# Reading the interface of a MORN repeat protein binder

The target is a MORN repeat protein.

Target sequence: MIRVDEDDLDSEPYGPVLHREKPFTGETEDRLPDGTLVSRTTYVNGLPDGPEKEWYNDGSLRSEGQFQRGVPVGVQRTWNPDGNLVREIEFSDGGRVLHRRGFDTAGNVLWEDAG

Starting binder sequence: YELSPELQAKLDETLEKLKKVKNLGEAVDLMDDLLVEVAVNFLPEDYDIVKRALKAVYRPIQRAMAAAGIGYN

Modelled complex:
Amino acid sequence: MIRVDEDDLDSEPYGPVLHREKPFTGETEDRLPDGTLVSRTTYVNGLPDGPEKEWYNDGSLRSEGQFQRGVPVGVQRTWNPDGNLVREIEFSDGGRVLHRRGFDTAGNVLWEDAG
Amino acid sequence: YELSPELQAKLDETLEKLKKVKNLGEAVDLMDDLLVEVAVNFLPEDYDIVKRALKAVYRPIQRAMAAAGIGYN
Repeated sequence: MIRVDEDDLDSEPYGPVLHREKPFTGETEDRLPDGTLVSRTTYVNGLPDGPEKEWYNDGSLRSEGQFQRGVPVGVQRTWNPDGNLVREIEFSDGGRVLHRRGFDTAGNVLWEDAG
Repeated sequence: YELSPELQAKLDETLEKLKKVKNLGEAVDLMDDLLVEVAVNFLPEDYDIVKRALKAVYRPIQRAMAAAGIGYN
């Protein structure tokens, strides 16, 4: 598995992610100067494909989800800095929202709808 | 690839607000709110594009606030 620092990638938000002028396949990492990992994203041919995770500055999990050929798939989850799950979004294989929920700090569903 | 004019305007507005946040909690809330709206109301392909555009502005803010000891509240 090829793993590169996010700073080594070309950051054109409207096109494929490039590494040294070629579409990137591998994992990116983004780290704070103290070494704390804050983002990891999987790419195939310059498009997100596979798992993605993000962390807060203290190393606690902020979000996780998956992509397939550039679109979100599966369940994307988001946590607040205190470690409480605050949102879930379920995506179809084509990247369309099937279901989503928001939570309060006690873990109760605050709202939900079917996309 | 282009975002619709409506989505481009929403992204531009959010990017300007990100540059003025007082802490990382505000930044994360702004980004998450827009990404939910994109997931619900815009094209599947727009999600990653918007996320990467937001991240490009968020990353230097995150580093500056970490160095200054500014947290999420």

Every structure and every binding outcome below was computed; nothing was measured at the bench.

## Helix 3 and the loop around the target's Y14

Is the L24M, R52H, R59I candidate predicted to be a stronger binder than the best design so far, here the starting design?

Prediction: No, much weaker, so the starting design stays. On the binder's helix 3, R52 hydrogen-bonds to the backbone of the target's E12, P13 and G15, and R59 forms salt bridges with the target's D7 and D30. L24, on helix 2, only grazes the target's N57. The variant's modelled pose is too uncertain to show any new contacts. Isoleucine has no charge to offer D7 and D30, which may contribute, but the three mutations can't be separated.

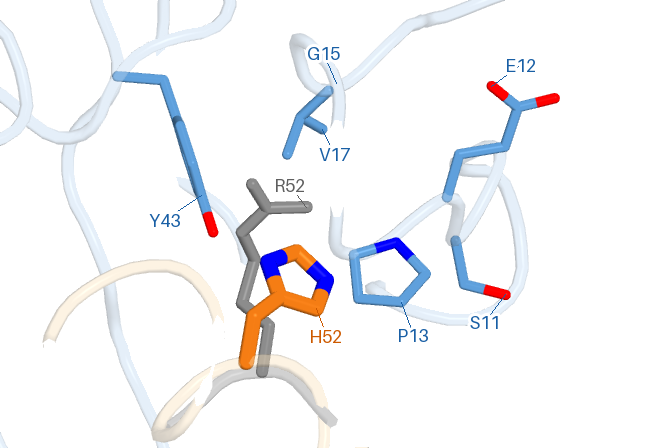
Close-up of R52H, with the variant laid onto the earlier design's pose: old side chain gray, new one orange, and target residues including E12, P13, G15 and V17 in blue. The close-ups each come from a single predicted structure, whose polar contacts are dashed; some don't hold up in repeat predictions, and the text doesn't count them.

Would the I49E, Y58T, Q62W candidate be predicted to bind the target weaker than the best design so far, or stronger?

Prediction: Weaker, most likely; the starting design is kept. All three positions lie on helix 3. E49 stays against the target's Y14, as I49 did, and adds a hydrogen bond to the backbone of G15. T58 loses Y58's slight contact with the target's R62. W62 keeps Q62's hydrogen bond to the target's N57 but leaves L32 and V38 for R62. Perhaps the much larger tryptophan doesn't fit where glutamine did.

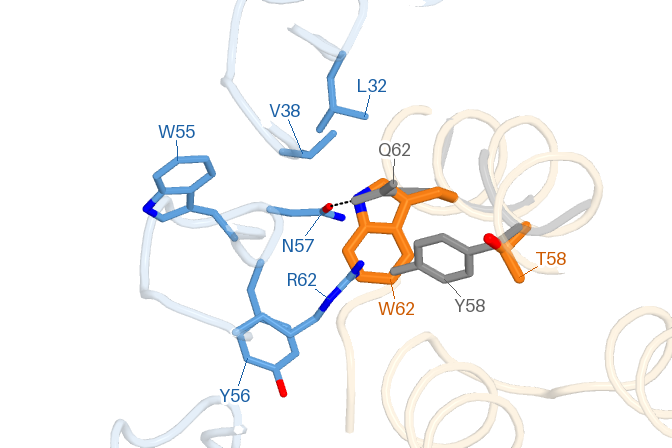
Close-up of Q62W and Y58T, with target residues L32, V38, N57 and R62 among those drawn.

Which direction is affinity for the target predicted to move with L3E, Q8D, P44S?

Prediction: Downward, by a large step, and the best design so far is unchanged. L3, in the binder's first loop, and Q8, on helix 1, both touch the target's Y14; E3 and D8 touch nothing steadily. On helix 3, P44 sits against the target's V71, G95 and R96. S44 keeps V71 and gains a hydrogen bond to the backbone of G94, but leaves the other two. Aspartate is shorter than glutamine, which may be why D8 misses Y14.

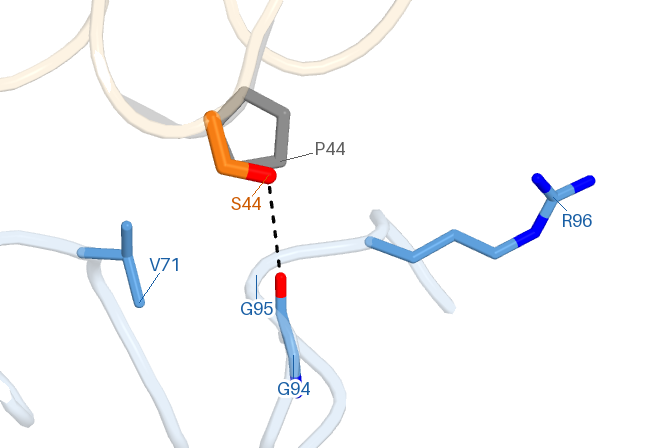
Close-up of P44S, with target residues V71, G94, G95 and R96.

Would L3I, R63Q, A66L be predicted to be a gain or a loss for binding to the target?

Prediction: A loss, and the starting design remains the reference. I3 gives up L3's contact with the target's Y14. On helix 3, R63 makes a salt bridge with the target's D30 and a hydrogen bond to the backbone of R31; Q63 makes neither. L66 lies against D30, where A66 had only slight contact with L32 and N57. Uncharged glutamine can't pair with D30, a plausible factor, though the whole modelled pose also shifts.

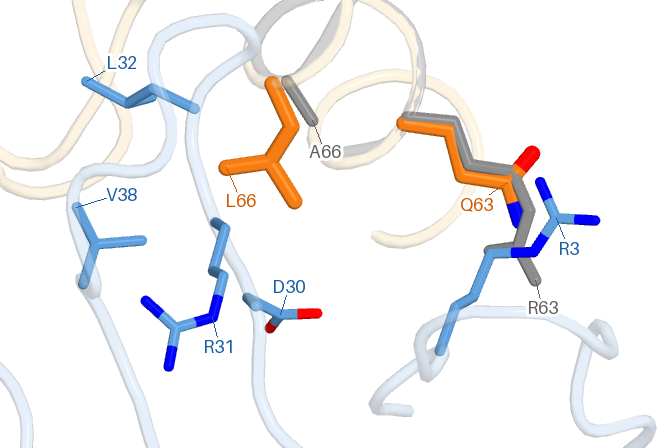
Close-up of A66L and R63Q, with the old binder laid onto the new pose and target residues D30, R31, L32 and V38 among those drawn.

## From the binder's basic residues to helix 2

Is the Y1W, R52K, K55V candidate predicted to be a stronger binder than the best design so far?

Prediction: No, far weaker; nothing is carried forward. Y1, at the binder's start, has only a slight contact with the target's Y14. R52 holds the backbone of the target's E12, P13 and G15, while K55, also on helix 3, forms a salt bridge with E6 and a hydrogen bond to S39. The model finds no dependable placement for the variant. Valine can't replace K55's charge beside E6, a possible part of the loss.

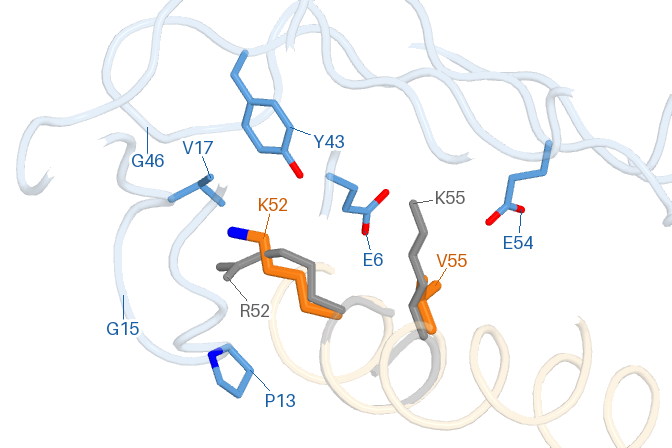
Close-up of R52K and K55V, with the variant laid onto the earlier design's pose and target residues E6, P13, G15 and V17 among those drawn.

Would the V28T, M31D, I49W candidate be predicted to bind the target weaker than the best design so far, or stronger?

Prediction: Much weaker, most likely, so the starting design still leads. V28, on helix 2, rests on the target's R62, and M31 comes only slightly near it. I49, on helix 3, touches the target's Y14. No trustworthy pose emerges for the variant. These old contacts are modest, and an aspartate near R62 might even be expected to help, so the contacts don't explain so large a drop.

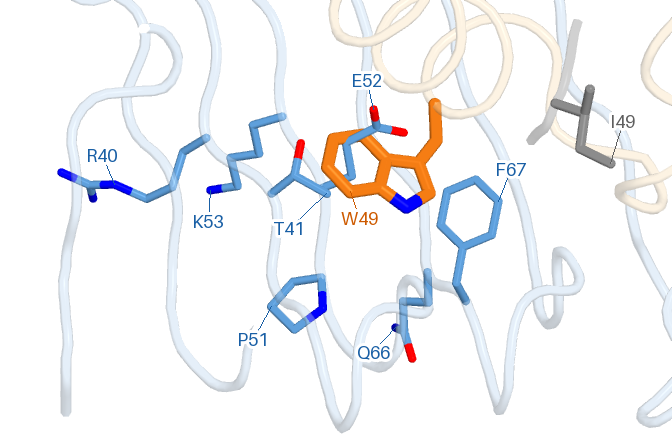
Close-up of I49W, with the variant laid onto the earlier design's pose and target residues T41, P51, E52 and F67 among those drawn.

Which direction is affinity for the target predicted to move with V36E, D48E, R63K?

Prediction: Upward, and all three mutations are carried forward in a new best design so far. On helix 2, V36 touches only the target's R87; E36 reaches R87, I89 and R100 and forms salt bridges with both arginines. On helix 3, E48 keeps D48's contact with the target's P48 and adds F67 and G70. K63 keeps the salt bridge with D30 but loses the hydrogen bond to R31's backbone. A negative charge between two arginines is a likely help, though the mutations were not tested apart.

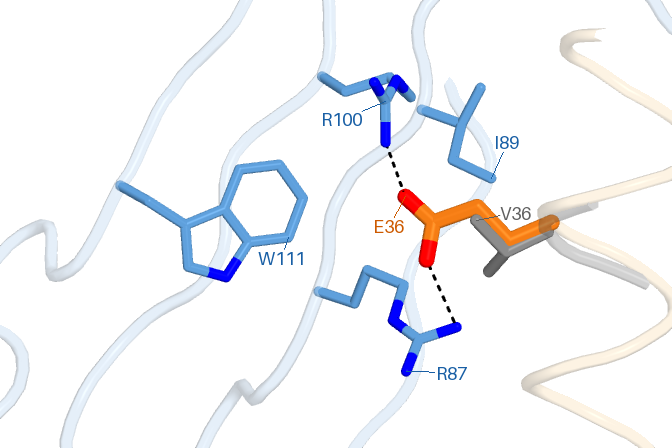
Close-up of V36E, with target residues R87, I89, R100 and W111.

Would Y47Q, K55N, R59H be predicted to be a gain or a loss for binding to the target?

Prediction: A large loss; the best design so far stands. All three positions are on helix 3. Y47 lies against the target's F67, P72 and F91 and hydrogen-bonds to Q76. K55 pairs with E6, and R59 with E6, D7 and D30. The variant's placement is too doubtful to read. Glutamine lacks the aromatic ring that Y47 sets against F67 and F91, which may matter, but so may the other two changes.

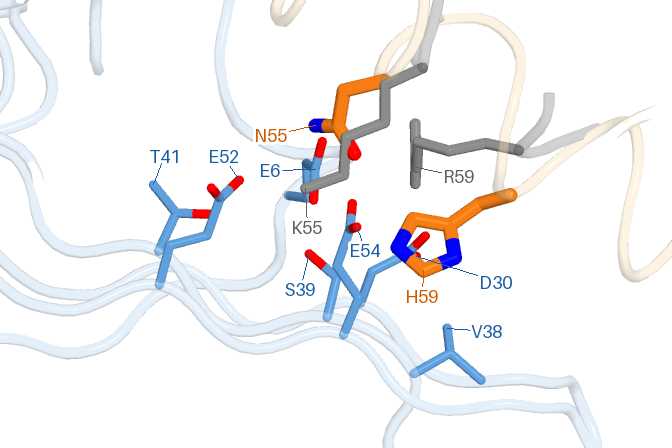
Close-up of R59H and K55N, with the variant laid onto the earlier design's pose and target residues E6, D30, S39 and E52 among those drawn.

## Helix 2 beside the target's arginines

Is the V28R, E36D, A66Q candidate predicted to be a stronger binder than the best design so far?

Prediction: No, weaker, and the mutations are dropped. R28 gains a salt bridge with the target's E54 but puts like charge close to R62. D36 only just touches R87, I89 and R100, losing both of E36's salt bridges. On helix 3, Q66 keeps A66's contact with the target's L32 and adds a hydrogen bond to D34. Aspartate has the same charge as glutamate but a shorter side chain, so it may fall short of the two arginines.

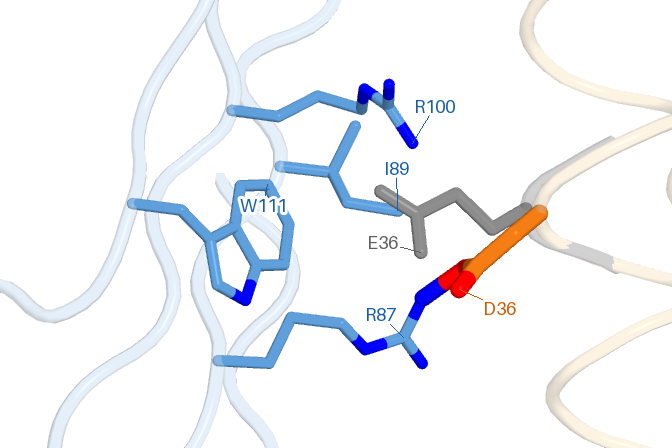
Close-up of E36D, with target residues R87, I89, R100 and W111.

Would the Y1G, V28Y, E45R candidate be predicted to bind the target weaker than the best design so far, or stronger?

Prediction: Stronger, most likely, and all three mutations join the best design so far. Y28 keeps V28's contact with the target's R62 and adds Y56. G1 nearly loses Y1's contact with the target's Y14, and on helix 3, R45 has less contact with V71 than E45 did. Tyrosine's larger, aromatic side chain is a plausible source of the gain, since the other two changes give up contact.

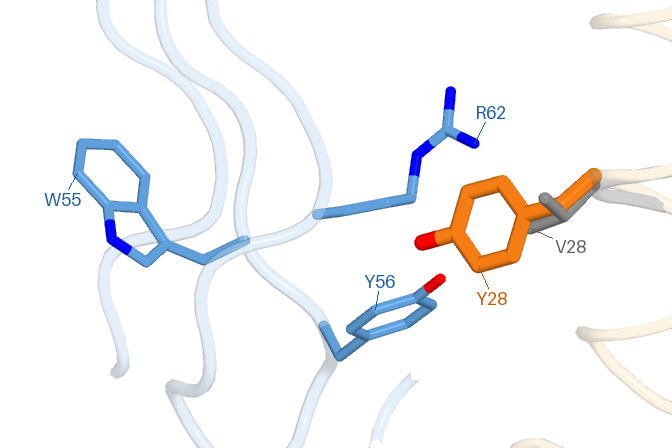
Close-up of V28Y, with target residues W55, Y56 and R62.

Which direction is affinity for the target predicted to move with Y28D, R45E, E48D?

Prediction: Nowhere much; it stays about level, and the best design so far is kept. D28 leaves the target's Y56 but forms a salt bridge with R62. E45, like R45, has only slight contact with V71. D48 keeps the target's P48 and loses F67. Elsewhere, the binder's Y72 gains contacts with N57. The new charge pairing at R62 may offset the lost tyrosine contact.

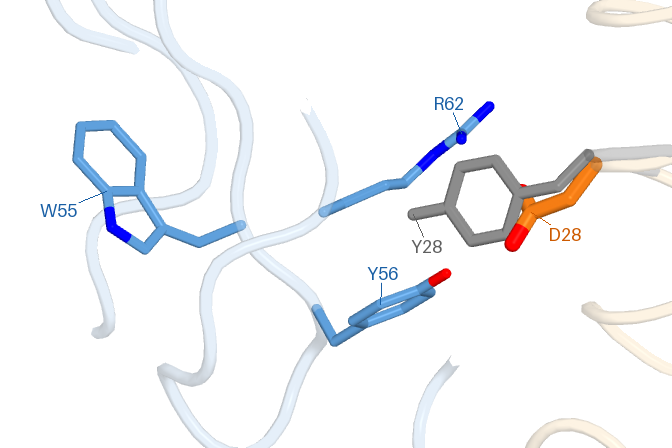
Close-up of Y28D, with target residues W55, Y56 and R62.

Would L24V, E36L, P44K be predicted to be a gain or a loss for binding to the target?

Prediction: A loss, so none of these is kept. L36 still touches the target's I89 but gives up R87 and R100, along with both salt bridges. K44 keeps V71 and G95 and leaves G94. V24 has only slight contact with the target, as L24 did. Leucine has no charge to pair with the two arginines, a likely contributor.

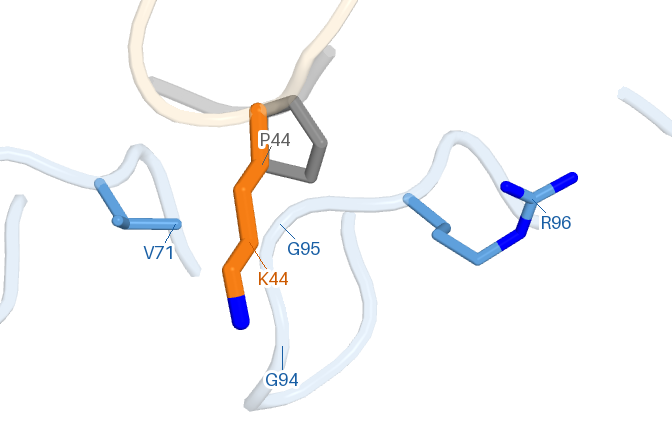
Close-up of P44K, with target residues V71, G94, G95 and R96.

## Where helices 2 and 3 share the work

Is the Y28D, Y47I, R59Y candidate predicted to be a stronger binder than the best design so far?

Prediction: No, far weaker; the best design so far holds. Y28 touches the target's Y56 and R62. Y47 touches F67 and P72 and hydrogen-bonds to Q76. R59 forms a salt bridge with D30 and a hydrogen bond to the backbone of R31. The variant has no reliable modelled pose. Since Y28D also featured in a candidate that came out level, Y47I and R59Y look the likelier causes, but they can't be told apart.

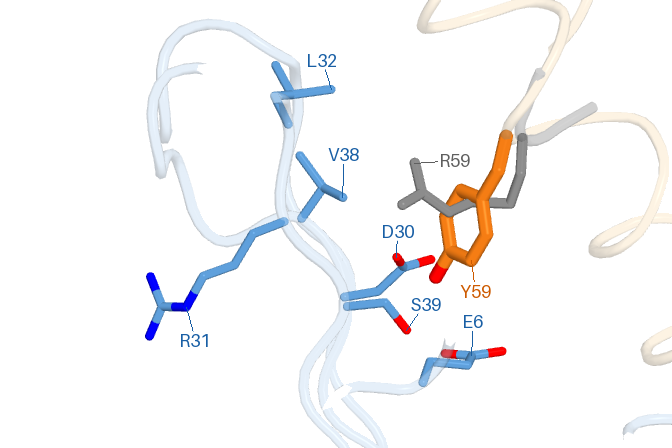
Close-up of R59Y, with the variant laid onto the earlier design's pose and target residues E6, D30, R31 and L32 among those drawn.

Would the D32T, K63M, Y72L candidate be predicted to bind the target weaker than the best design so far, or stronger?

Prediction: Much weaker, most likely, and nothing changes in the best design so far. On helix 2, D32 pairs with the target's R62, and its backbone hydrogen-bonds to R87; T32 keeps only slight contact with T78 and R87. On helix 3, K63 gives up a salt bridge with D7, and M63 lies against L32 instead. L72, in the last loop, keeps Y72's contacts with Y56 and P81. Neither threonine nor methionine is charged, so two salt bridges go, a plausible cause.

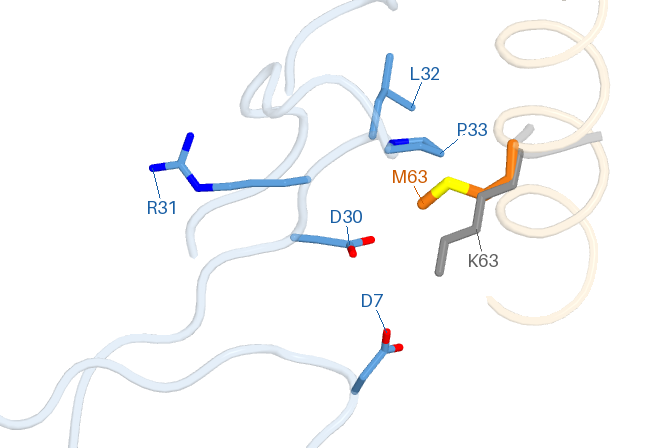
Close-up of K63M, with target residues D7, D30, L32 and P33 among those drawn.

Which direction is affinity for the target predicted to move with E36K, K51I, R59K?

Prediction: Downward, and far; the mutations are discarded. K36 loses E36's salt bridges with the target's R87 and R100 and sits near R100 with like charge. On helix 3, I51 loses K51's salt bridges with E52 and E54. K59 touches E6 but no longer pairs with D30. Repulsion between K36 and R100 probably contributes, alongside the other losses.

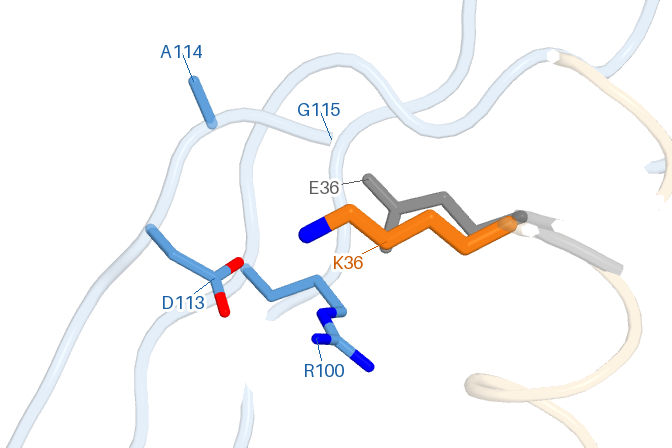
Close-up of E36K, with the old binder laid onto the new pose and target residues R100, D113, A114 and G115.

Would Y28F, D32E, K63V be predicted to be a gain or a loss for binding to the target?

Prediction: A loss, and the best design so far is again retained. F28 keeps the target's R62 and swaps Y56 for T78. E32 trades D32's salt bridge with R62 for a hydrogen bond to T78, while its backbone still bonds to R87. V63 rests on P33 and loses K63's salt bridge with D7. Valine has no charge to hold D7, one possible reason among three changes.

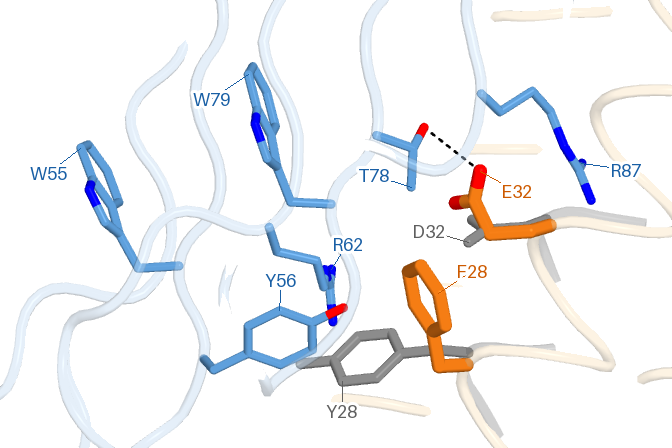
Close-up of Y28F and D32E, with target residues Y56, R62, T78 and R87 among those drawn.

## The whole interface

The overall best is the design carrying V36E, D48E and R63K together with Y1G, V28Y and E45R. It is predicted to bind far more strongly than the starting design, with a confidently modelled interface.

Final binder sequence: GELSPELQAKLDETLEKLKKVKNLGEAYDLMDDLLEEVAVNFLPRDYEIVKRALKAVYRPIQKAMAAAGIGYN

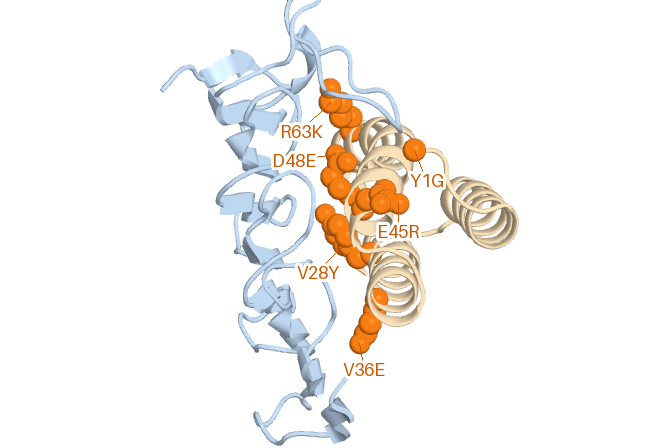
The whole final complex, target pale blue and binder pale orange, with the side chains that differ from the start shown as orange spheres.

## What this target wants from a binder

The predictions favor matching charge on two helices. Helix 2 faces the target's R62, R87 and R100 and wants acids: D32, D33 and above all E36, since aspartate, leucine and lysine at 36 all came with predicted losses. At 28, tyrosine arrived with a gain and aspartate once came out level, while threonine, arginine and phenylalanine appeared only in weaker candidates.

Helix 3 faces the target's E6, D7, D30, E52 and E54 and wants long basic side chains: K51, R52, K55, R59 and K63. Charge alone may not be enough at 52 and 59, where lysine also came with large predicted losses. At 63, lysine arrived with a gain, and the uncharged replacements all came with losses.

Y47 should probably stay aromatic against F67 and P72, and P44 is best left beside V71 and the neighboring glycines. Positions 45 and 48 look more forgiving: reverting both, alongside Y28D, left the prediction level.

What to avoid is uncharged residues opposite the target's charges, like charge near its arginines, and an acid too short to reach them. Most mutations were tried in threes, so these lessons are leanings, not proofs.